# Designing a minibinder against aminomethyltransferase

The target is aminomethyltransferase from Tissierellia bacterium, possibly a single domain of it.

Target sequence: MAQKSGGLKRKIVGFELLDKRISRHGYEVYSENEKIGIVTTGYQSPTLQKSIGLALIDAQYAALGNEIYIDIRNKKVPAKIVSRSFYKK

Starting binder: SEELRELREEFRETRELFEGFFDFQREEMRDLERMMRRGDSKYSPEKLEEMLENLKGNFEEDIEGFNREMREMEREIRELEREERRRRRNQ

All structures and binding effects here were computed rather than measured, and they may be mistaken.

## The middle of the first helix

Our first design combined F21V, F24N and Q25F. Binder Phe21 lay among the target's Thr41, Tyr43, Ile52, Leu54 and their neighbors, Phe24 against its Thr47, Leu48 and Tyr87, and Gln25 against its Tyr43. The calculation strongly disfavored the trio, so the starting binder remained the current lead. No reliable binding mode emerged. Removing two rings probably hollowed out the interface, although the swaps cannot be judged separately.

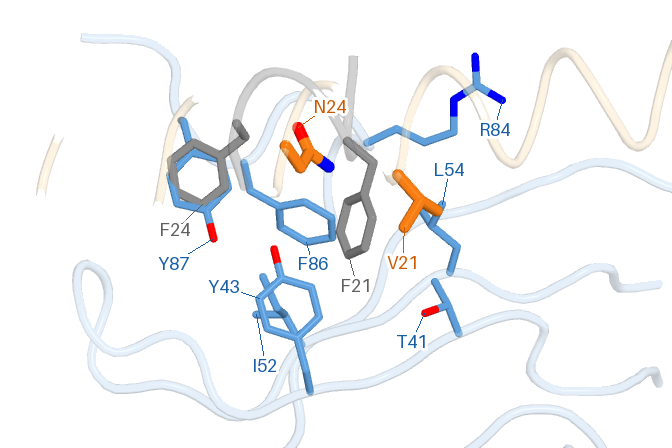
F21V and F24N near target Tyr43, Leu54 and Tyr87, with old side chains in gray, new ones in orange and target residues in blue. Only one of the repeated predictions is pictured each time, with dashes for its possible hydrogen bonds; a bond that most other predictions lack is treated as absent in the text.

Next came G20I, F24L and E28L. Binder Gly20 only grazed target Tyr87, Phe24 leaned on that same ring, and Glu28 hydrogen-bonded to target Tyr43, Ser45 and Thr47. This design was disfavored. The binder shifted, bringing Ile20 against target Ile12 and Arg84 and both new leucines against target Tyr43. Leucine cannot make glutamate's side-chain hydrogen bonds, which may have let the helix slide.

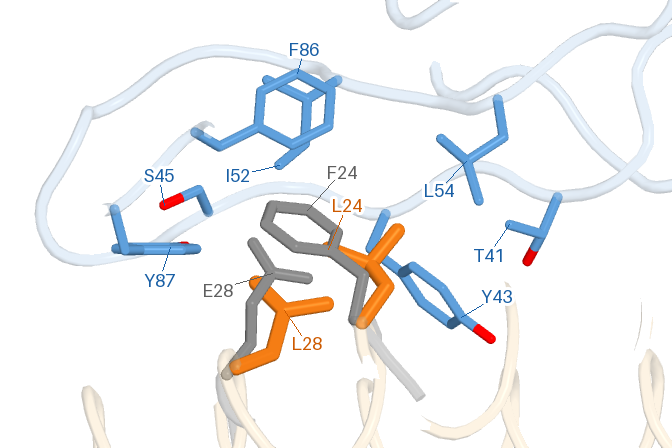
E28L and F24L near target Tyr43, Ser45 and Phe86, with the old binder laid onto the new pose.

E28F, D62S and E69D changed three acids: Glu28, with its hydrogen bonds, Asp62, bonded to target Thr41, and Glu69, at the fringe of target Thr40. The calculation came down heavily against them and could not place the binder with confidence. Disturbing polar anchors on both helices may have been too much.

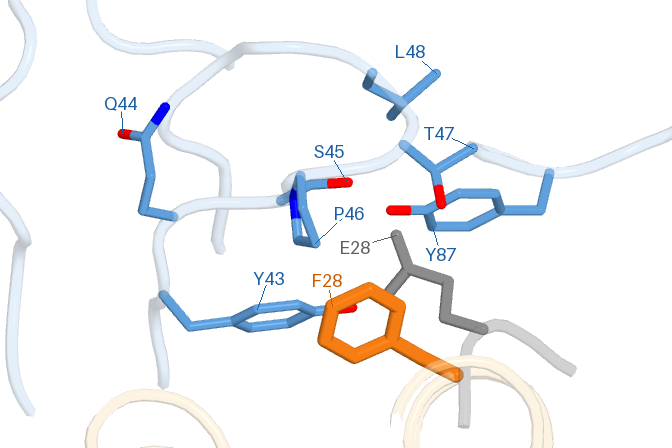
E28F beside target Tyr43, Ser45, Pro46 and Thr47.

F18K, E28K and E69Q revisited two of those acids, along with binder Phe18, which rested on target Ile12 and Leu54. This too was strongly disfavored, leaving no trustworthy complex. Lysine donates hydrogen bonds where glutamate accepts them, so it plausibly suited position 28 poorly.

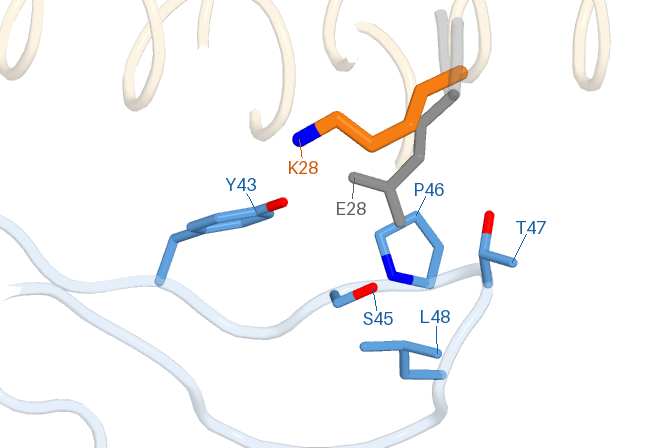
E28K near target Tyr43, Ser45 and Thr47, with the variant laid onto the earlier design's pose.

E16D, F18M and E28Q were gentler swaps. Binder Glu16 had no lasting partner, while Phe18 and Glu28 held the contacts we just saw. The design was disfavored. Met18 reached target Thr40, Thr41 and Leu54, and Gln28 kept hydrogen bonds to target Tyr43, Ser45 and the Thr47 backbone, but lost the one to the Thr47 side chain. That site may prefer a charged acceptor, though other swaps came along.

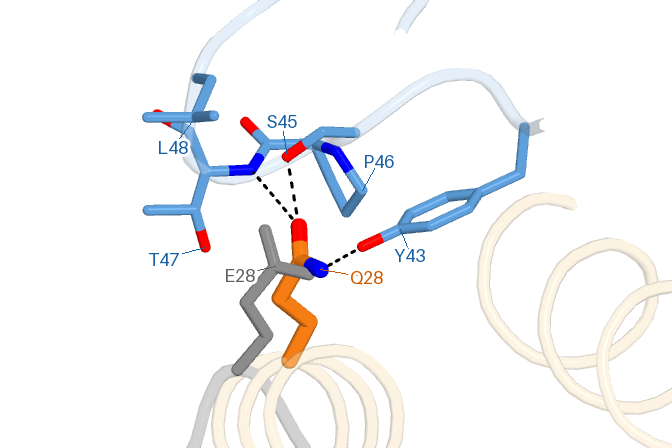
E28Q among target Tyr43, Ser45 and Thr47.

We then had G20A, Q25D and D31N. Binder Gly20 skimmed target Tyr87, Gln25 touched target Tyr43, and Asp31 formed a salt bridge with target Lys89. The calculation strongly disfavored the combination and gave no dependable pose. Placing an acid near binder Glu28 or neutralizing Asp31 could have contributed, but the cause is unresolved.

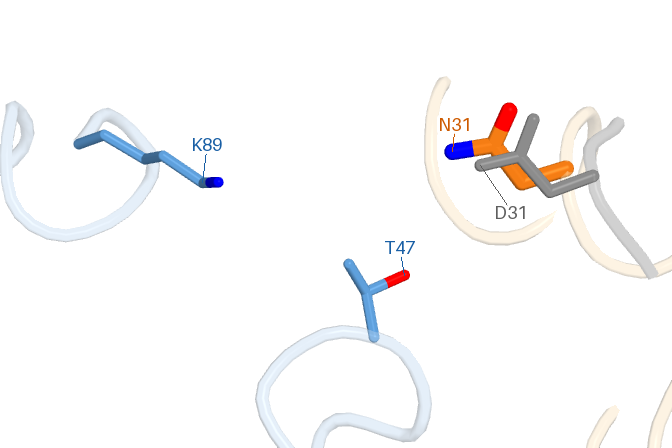
D31N near target Thr47 and Lys89.

F21L, F24E and E69Q returned to the binder's rings over target Leu54 and Leu48, plus the peripheral Glu69. Again the design was heavily disfavored, without a credible docking arrangement. Leucine covers less surface than phenylalanine, and glutamate is costly to bury, so the central nonpolar patch probably suffered.

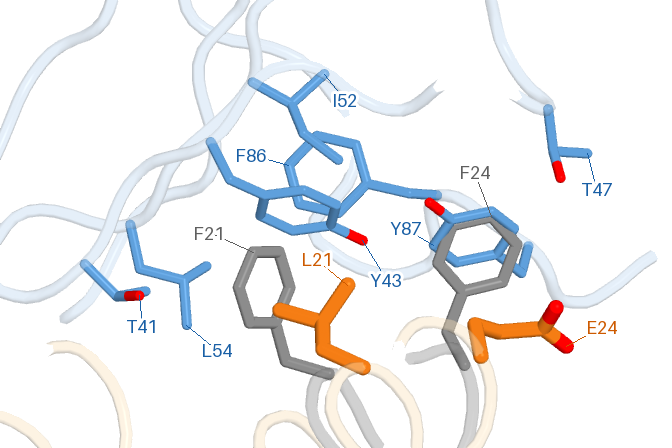
F21L and F24E near target Tyr43, Ile52, Leu54 and Tyr87.

## Along the target's Arg10 to Ile12 strand

T14L stood alone, replacing a binder threonine that touched target Ile12. The calculation was indifferent, and the current lead stayed. Leu14 met the same isoleucine, while the binder's salt bridge to target Lys89 dropped out. The larger side chain apparently found nothing more to cover.

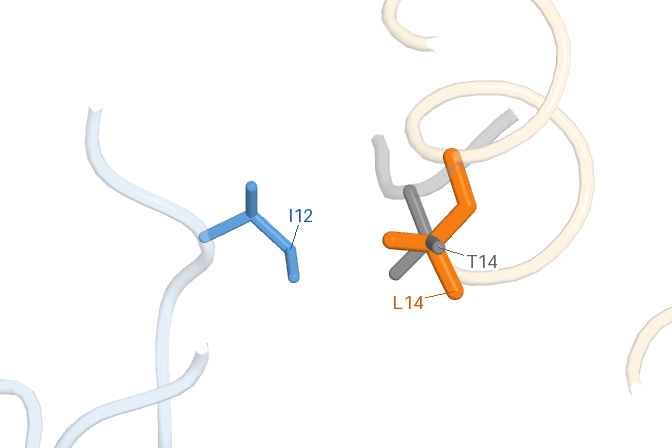
T14L beside target Ile12.

One turn earlier, E10L replaced a glutamate that merely brushed target Arg10 and Leu56. This swap was favored, and the design became the current lead. Leu10 settled against target Arg10, Lys11 and Leu56. Elsewhere, binder Glu6 met target Lys9 and Glu76 paired with target Arg10, though the Lys89 bridge was lost. Arginine and lysine have long hydrocarbon stems, which together with Leu56 probably offered leucine a nonpolar seat.

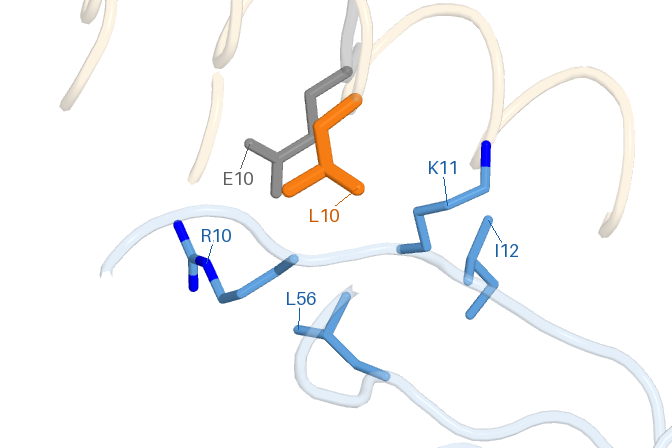
E10L among target Arg10, Lys11, Ile12 and Leu56.

On that background came E6P, E13A and F24I. Binder Glu6 touched target Lys9, Glu13 lay at the edge of target Lys11 and Ile12, and Phe24 contacted target Thr47 and Leu48. The calculation disfavored the set. Pro6 met target Leu8, Ala13 stayed marginal, and Ile24 turned to target Phe86 and Tyr87, while Glu28 lost its bond to the target's Thr47 backbone. Giving up the ring may have loosened that loop's support, although proline could also have disturbed the helix.

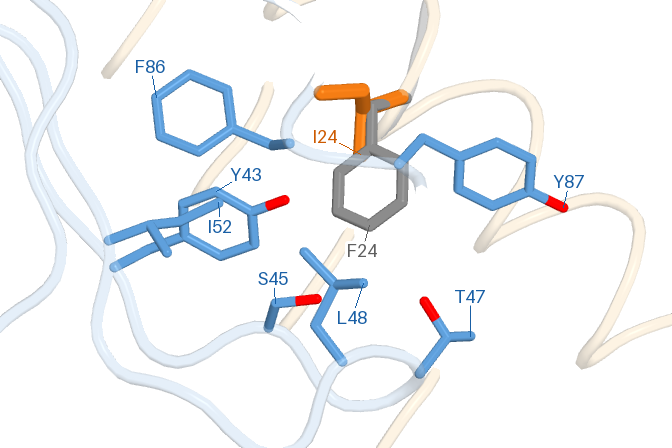
F24I near target Thr47, Leu48, Phe86 and Tyr87.

## Where the two helices meet the target

On the second helix, G65I put a side chain where glycine had made no consistent contact. The calculation favored it, and it joined Leu10 in the current lead. Ile65 reached target His25, although the salt bridge from binder Glu76 disappeared in this model. Isoleucine likely filled empty space beside the histidine ring, and replacing a flexible glycine may also have steadied the helix.

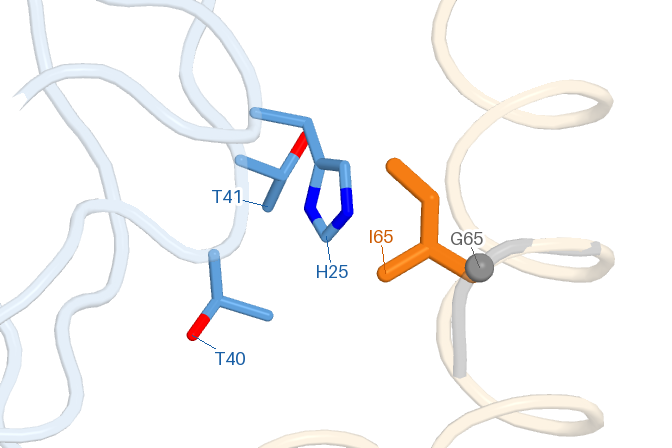
G65I near target His25, Thr40 and Thr41.

The following design carried L17M, G20A and N58T. Binder Leu17 touched target Ile12, Val13, Leu54 and Arg84, Gly20 now had no regular partner, and Asn58 lay against target Tyr43. It was favored, and all three swaps entered the current lead. Met17 and Thr58 kept their predecessors' partners, Ala20 reached target Arg84, and binder Leu32 and Met51 closed onto target Pro46. A snugger fit is plausible, but no single swap earns the credit. G20A had also appeared in a strongly disfavored design, so its company evidently mattered.

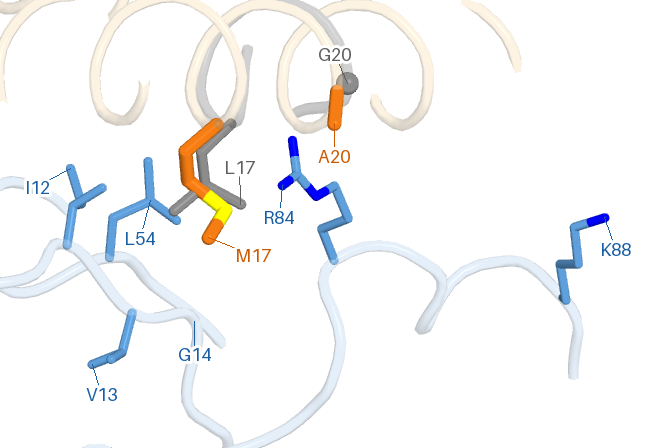
L17M and G20A near target Ile12, Val13, Leu54 and Arg84.

Then came Q25N, Y43W and E76Q. Binder Gln25 rested on target Tyr43, the binder's own Tyr43, in a loop, skirted target Gln49, and Glu76 was again paired with target Arg10. The calculation disfavored this design. Asn25 hydrogen-bonded to the target tyrosine, Trp43 remained peripheral, and Gln76 had no stable partner. The new hydrogen bond may not have repaid the lost packing and charge pairing, but their shares are unknown.

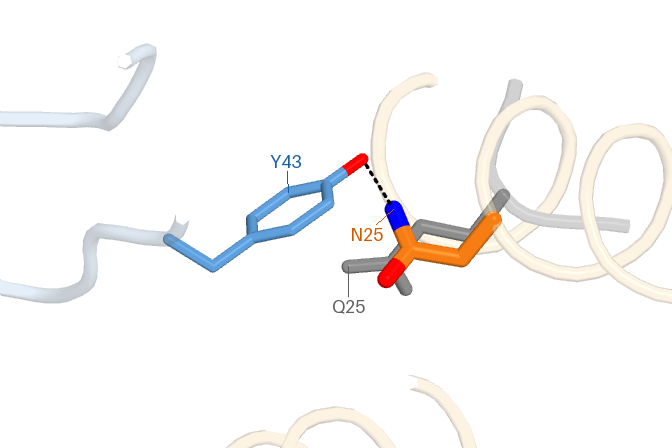
Q25N beside target Tyr43.

## The face of the first helix

L10W enlarged the binder leucine seated on target Arg10, Lys11 and Leu56. It was disfavored. Trp10 lay toward target Gly7 and Leu8, hydrogen-bonding to the backbone of Gly7 and Arg10, and gave up leucine's packing. The indole was probably too large for that seat, and its new bonds did not compensate.

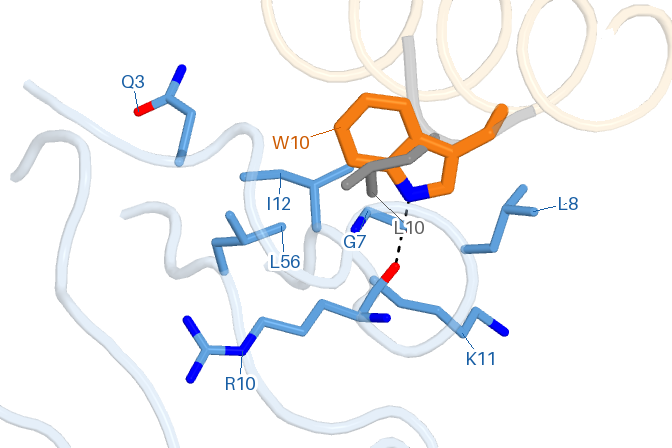
L10W near target Gly7, Leu8, Arg10 and Leu56.

L10W was then combined with F18E and F21Y. In the current lead, Phe18 touched target Ile12, Thr40 and Leu54, and Phe21 covered target Thr41, Tyr43, Gly53 and Leu54. The calculation disfavored this version too. Trp10 again lay toward the target's N-terminus, Glu18 sat against target Ile12 and Leu54, and Tyr21 added hydrogen bonds to target Thr41 and the Gly42 backbone. Charge beside nonpolar residues may have hurt, but L10W was already disfavored alone, so we cannot judge the tyrosine.

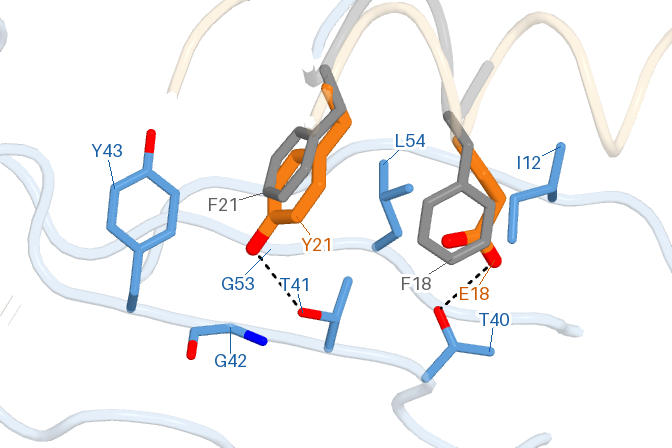
F21Y and F18E near target Ile12, Thr41, Gly42 and Leu54.

M17L, F18S and T58V changed the binder's methionine beside target Val13 and Arg84, its ring over target Ile12 and Leu54, and its threonine on target Tyr43. The calculation saw little difference, and the current lead was kept. Leu17 and Val58 preserved their contacts, with Leu17 adding target Tyr87, while Ser18 scarcely reached target Leu54. Binder Glu61 and Asp62 gained salt bridges to target Arg24. Either Phe18 was dispensable here or these gains offset its loss.

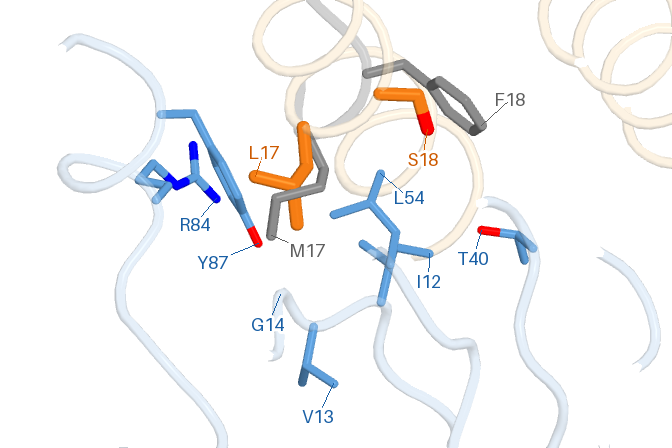
M17L and F18S near target Ile12, Val13, Leu54 and Arg84.

## The rim of the interface

E76D shortened the binder acid paired with target Arg10. It was neither favored nor disfavored, and was not adopted. Asp76 made no persistent contact, suggesting that this bridge contributed little and that the earlier design containing E76Q may have suffered for other reasons.

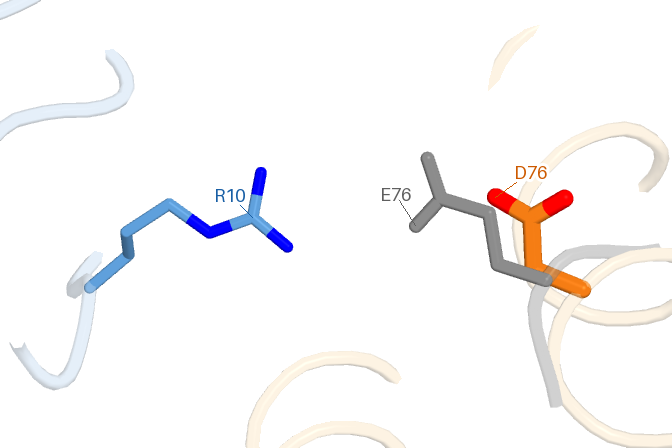
E76D near target Arg10.

M51F replaced the binder methionine touching target Pro46. The prediction hardly moved, so methionine stayed. Phe51 touched the same proline, while binder Leu55 lost its contact there, perhaps trading one nonpolar contact for another.

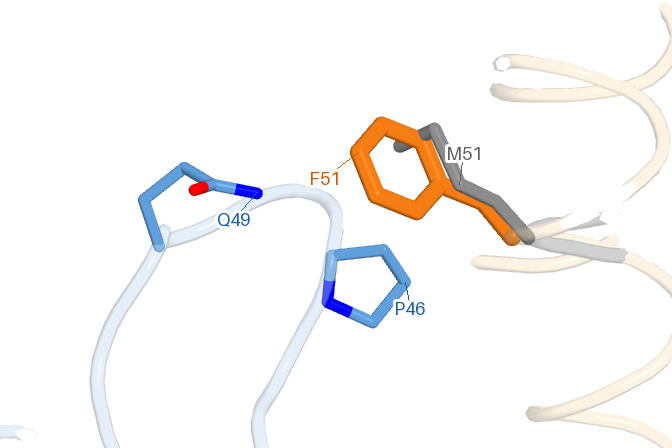
M51F near target Pro46 and Gln49.

E6N removed the charge from the binder residue against target Lys9. The calculation was again indifferent, and the current lead stood. Asn6 kept the contact, which suggests that it did not depend on charge.

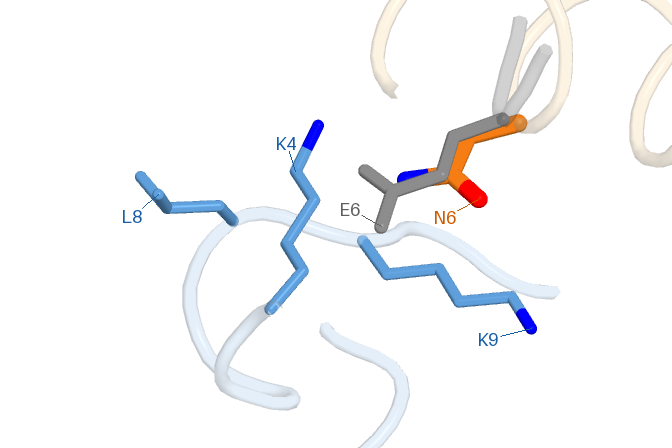
E6N near target Lys4, Leu8 and Lys9.

## What this target wants

The best design overall carried E10L, L17M, G20A, N58T and G65I. The calculation favored it strongly over the start and modelled its interface with confidence.

Final binder: SEELRELRELFRETREMFEAFFDFQREEMRDLERMMRRGDSKYSPEKLEEMLENLKGTFEEDIEIFNREMREMEREIRELEREERRRRRNQ

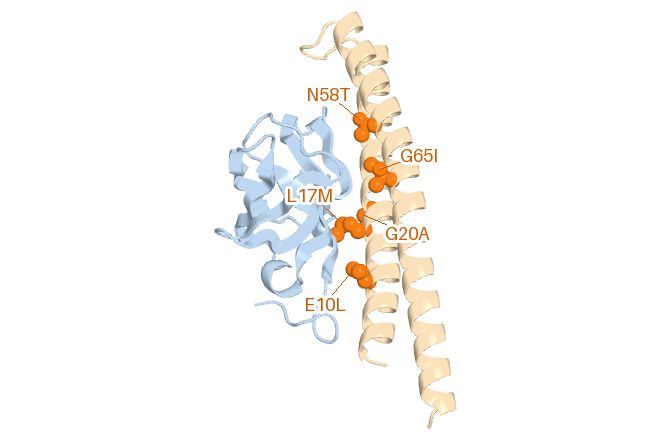
The whole final complex, with the target in pale blue, the binder in pale orange and side chains that differ from the start as orange spheres.

The predictions favored a nonpolar stripe along the binder's first helix. At its center were Phe21, over target Thr41, Tyr43, Gly53 and Leu54, and Phe24, against target Leu48, Ile52 and Tyr87. Beside them, Glu28 bonded to target Tyr43, Ser45 and Thr47. Every design that altered one of these three was disfavored, although always with other swaps present.

The clearest individual gains came from medium-sized aliphatic side chains: Leu10 against target Arg10, Lys11 and Leu56, and Ile65 against target His25. The favored design also had methionine at binder position 17, where leucine appeared workable too, alanine at 20 beside target Arg84, and Gln25 and Thr58 against target Tyr43. Its Asp62 supplied a hydrogen bond to target Thr41. Binder positions 6, 14, 51 and 76 each tolerated a swap without benefit.

The predictions argued against tryptophan at binder position 10 and, less directly, against shrinking the central rings, burying charge among them or replacing Glu28. Extra hydrogen bonds alone did not ensure a gain, and the calculation preferred side chains that filled vacant space while leaving the central contacts intact.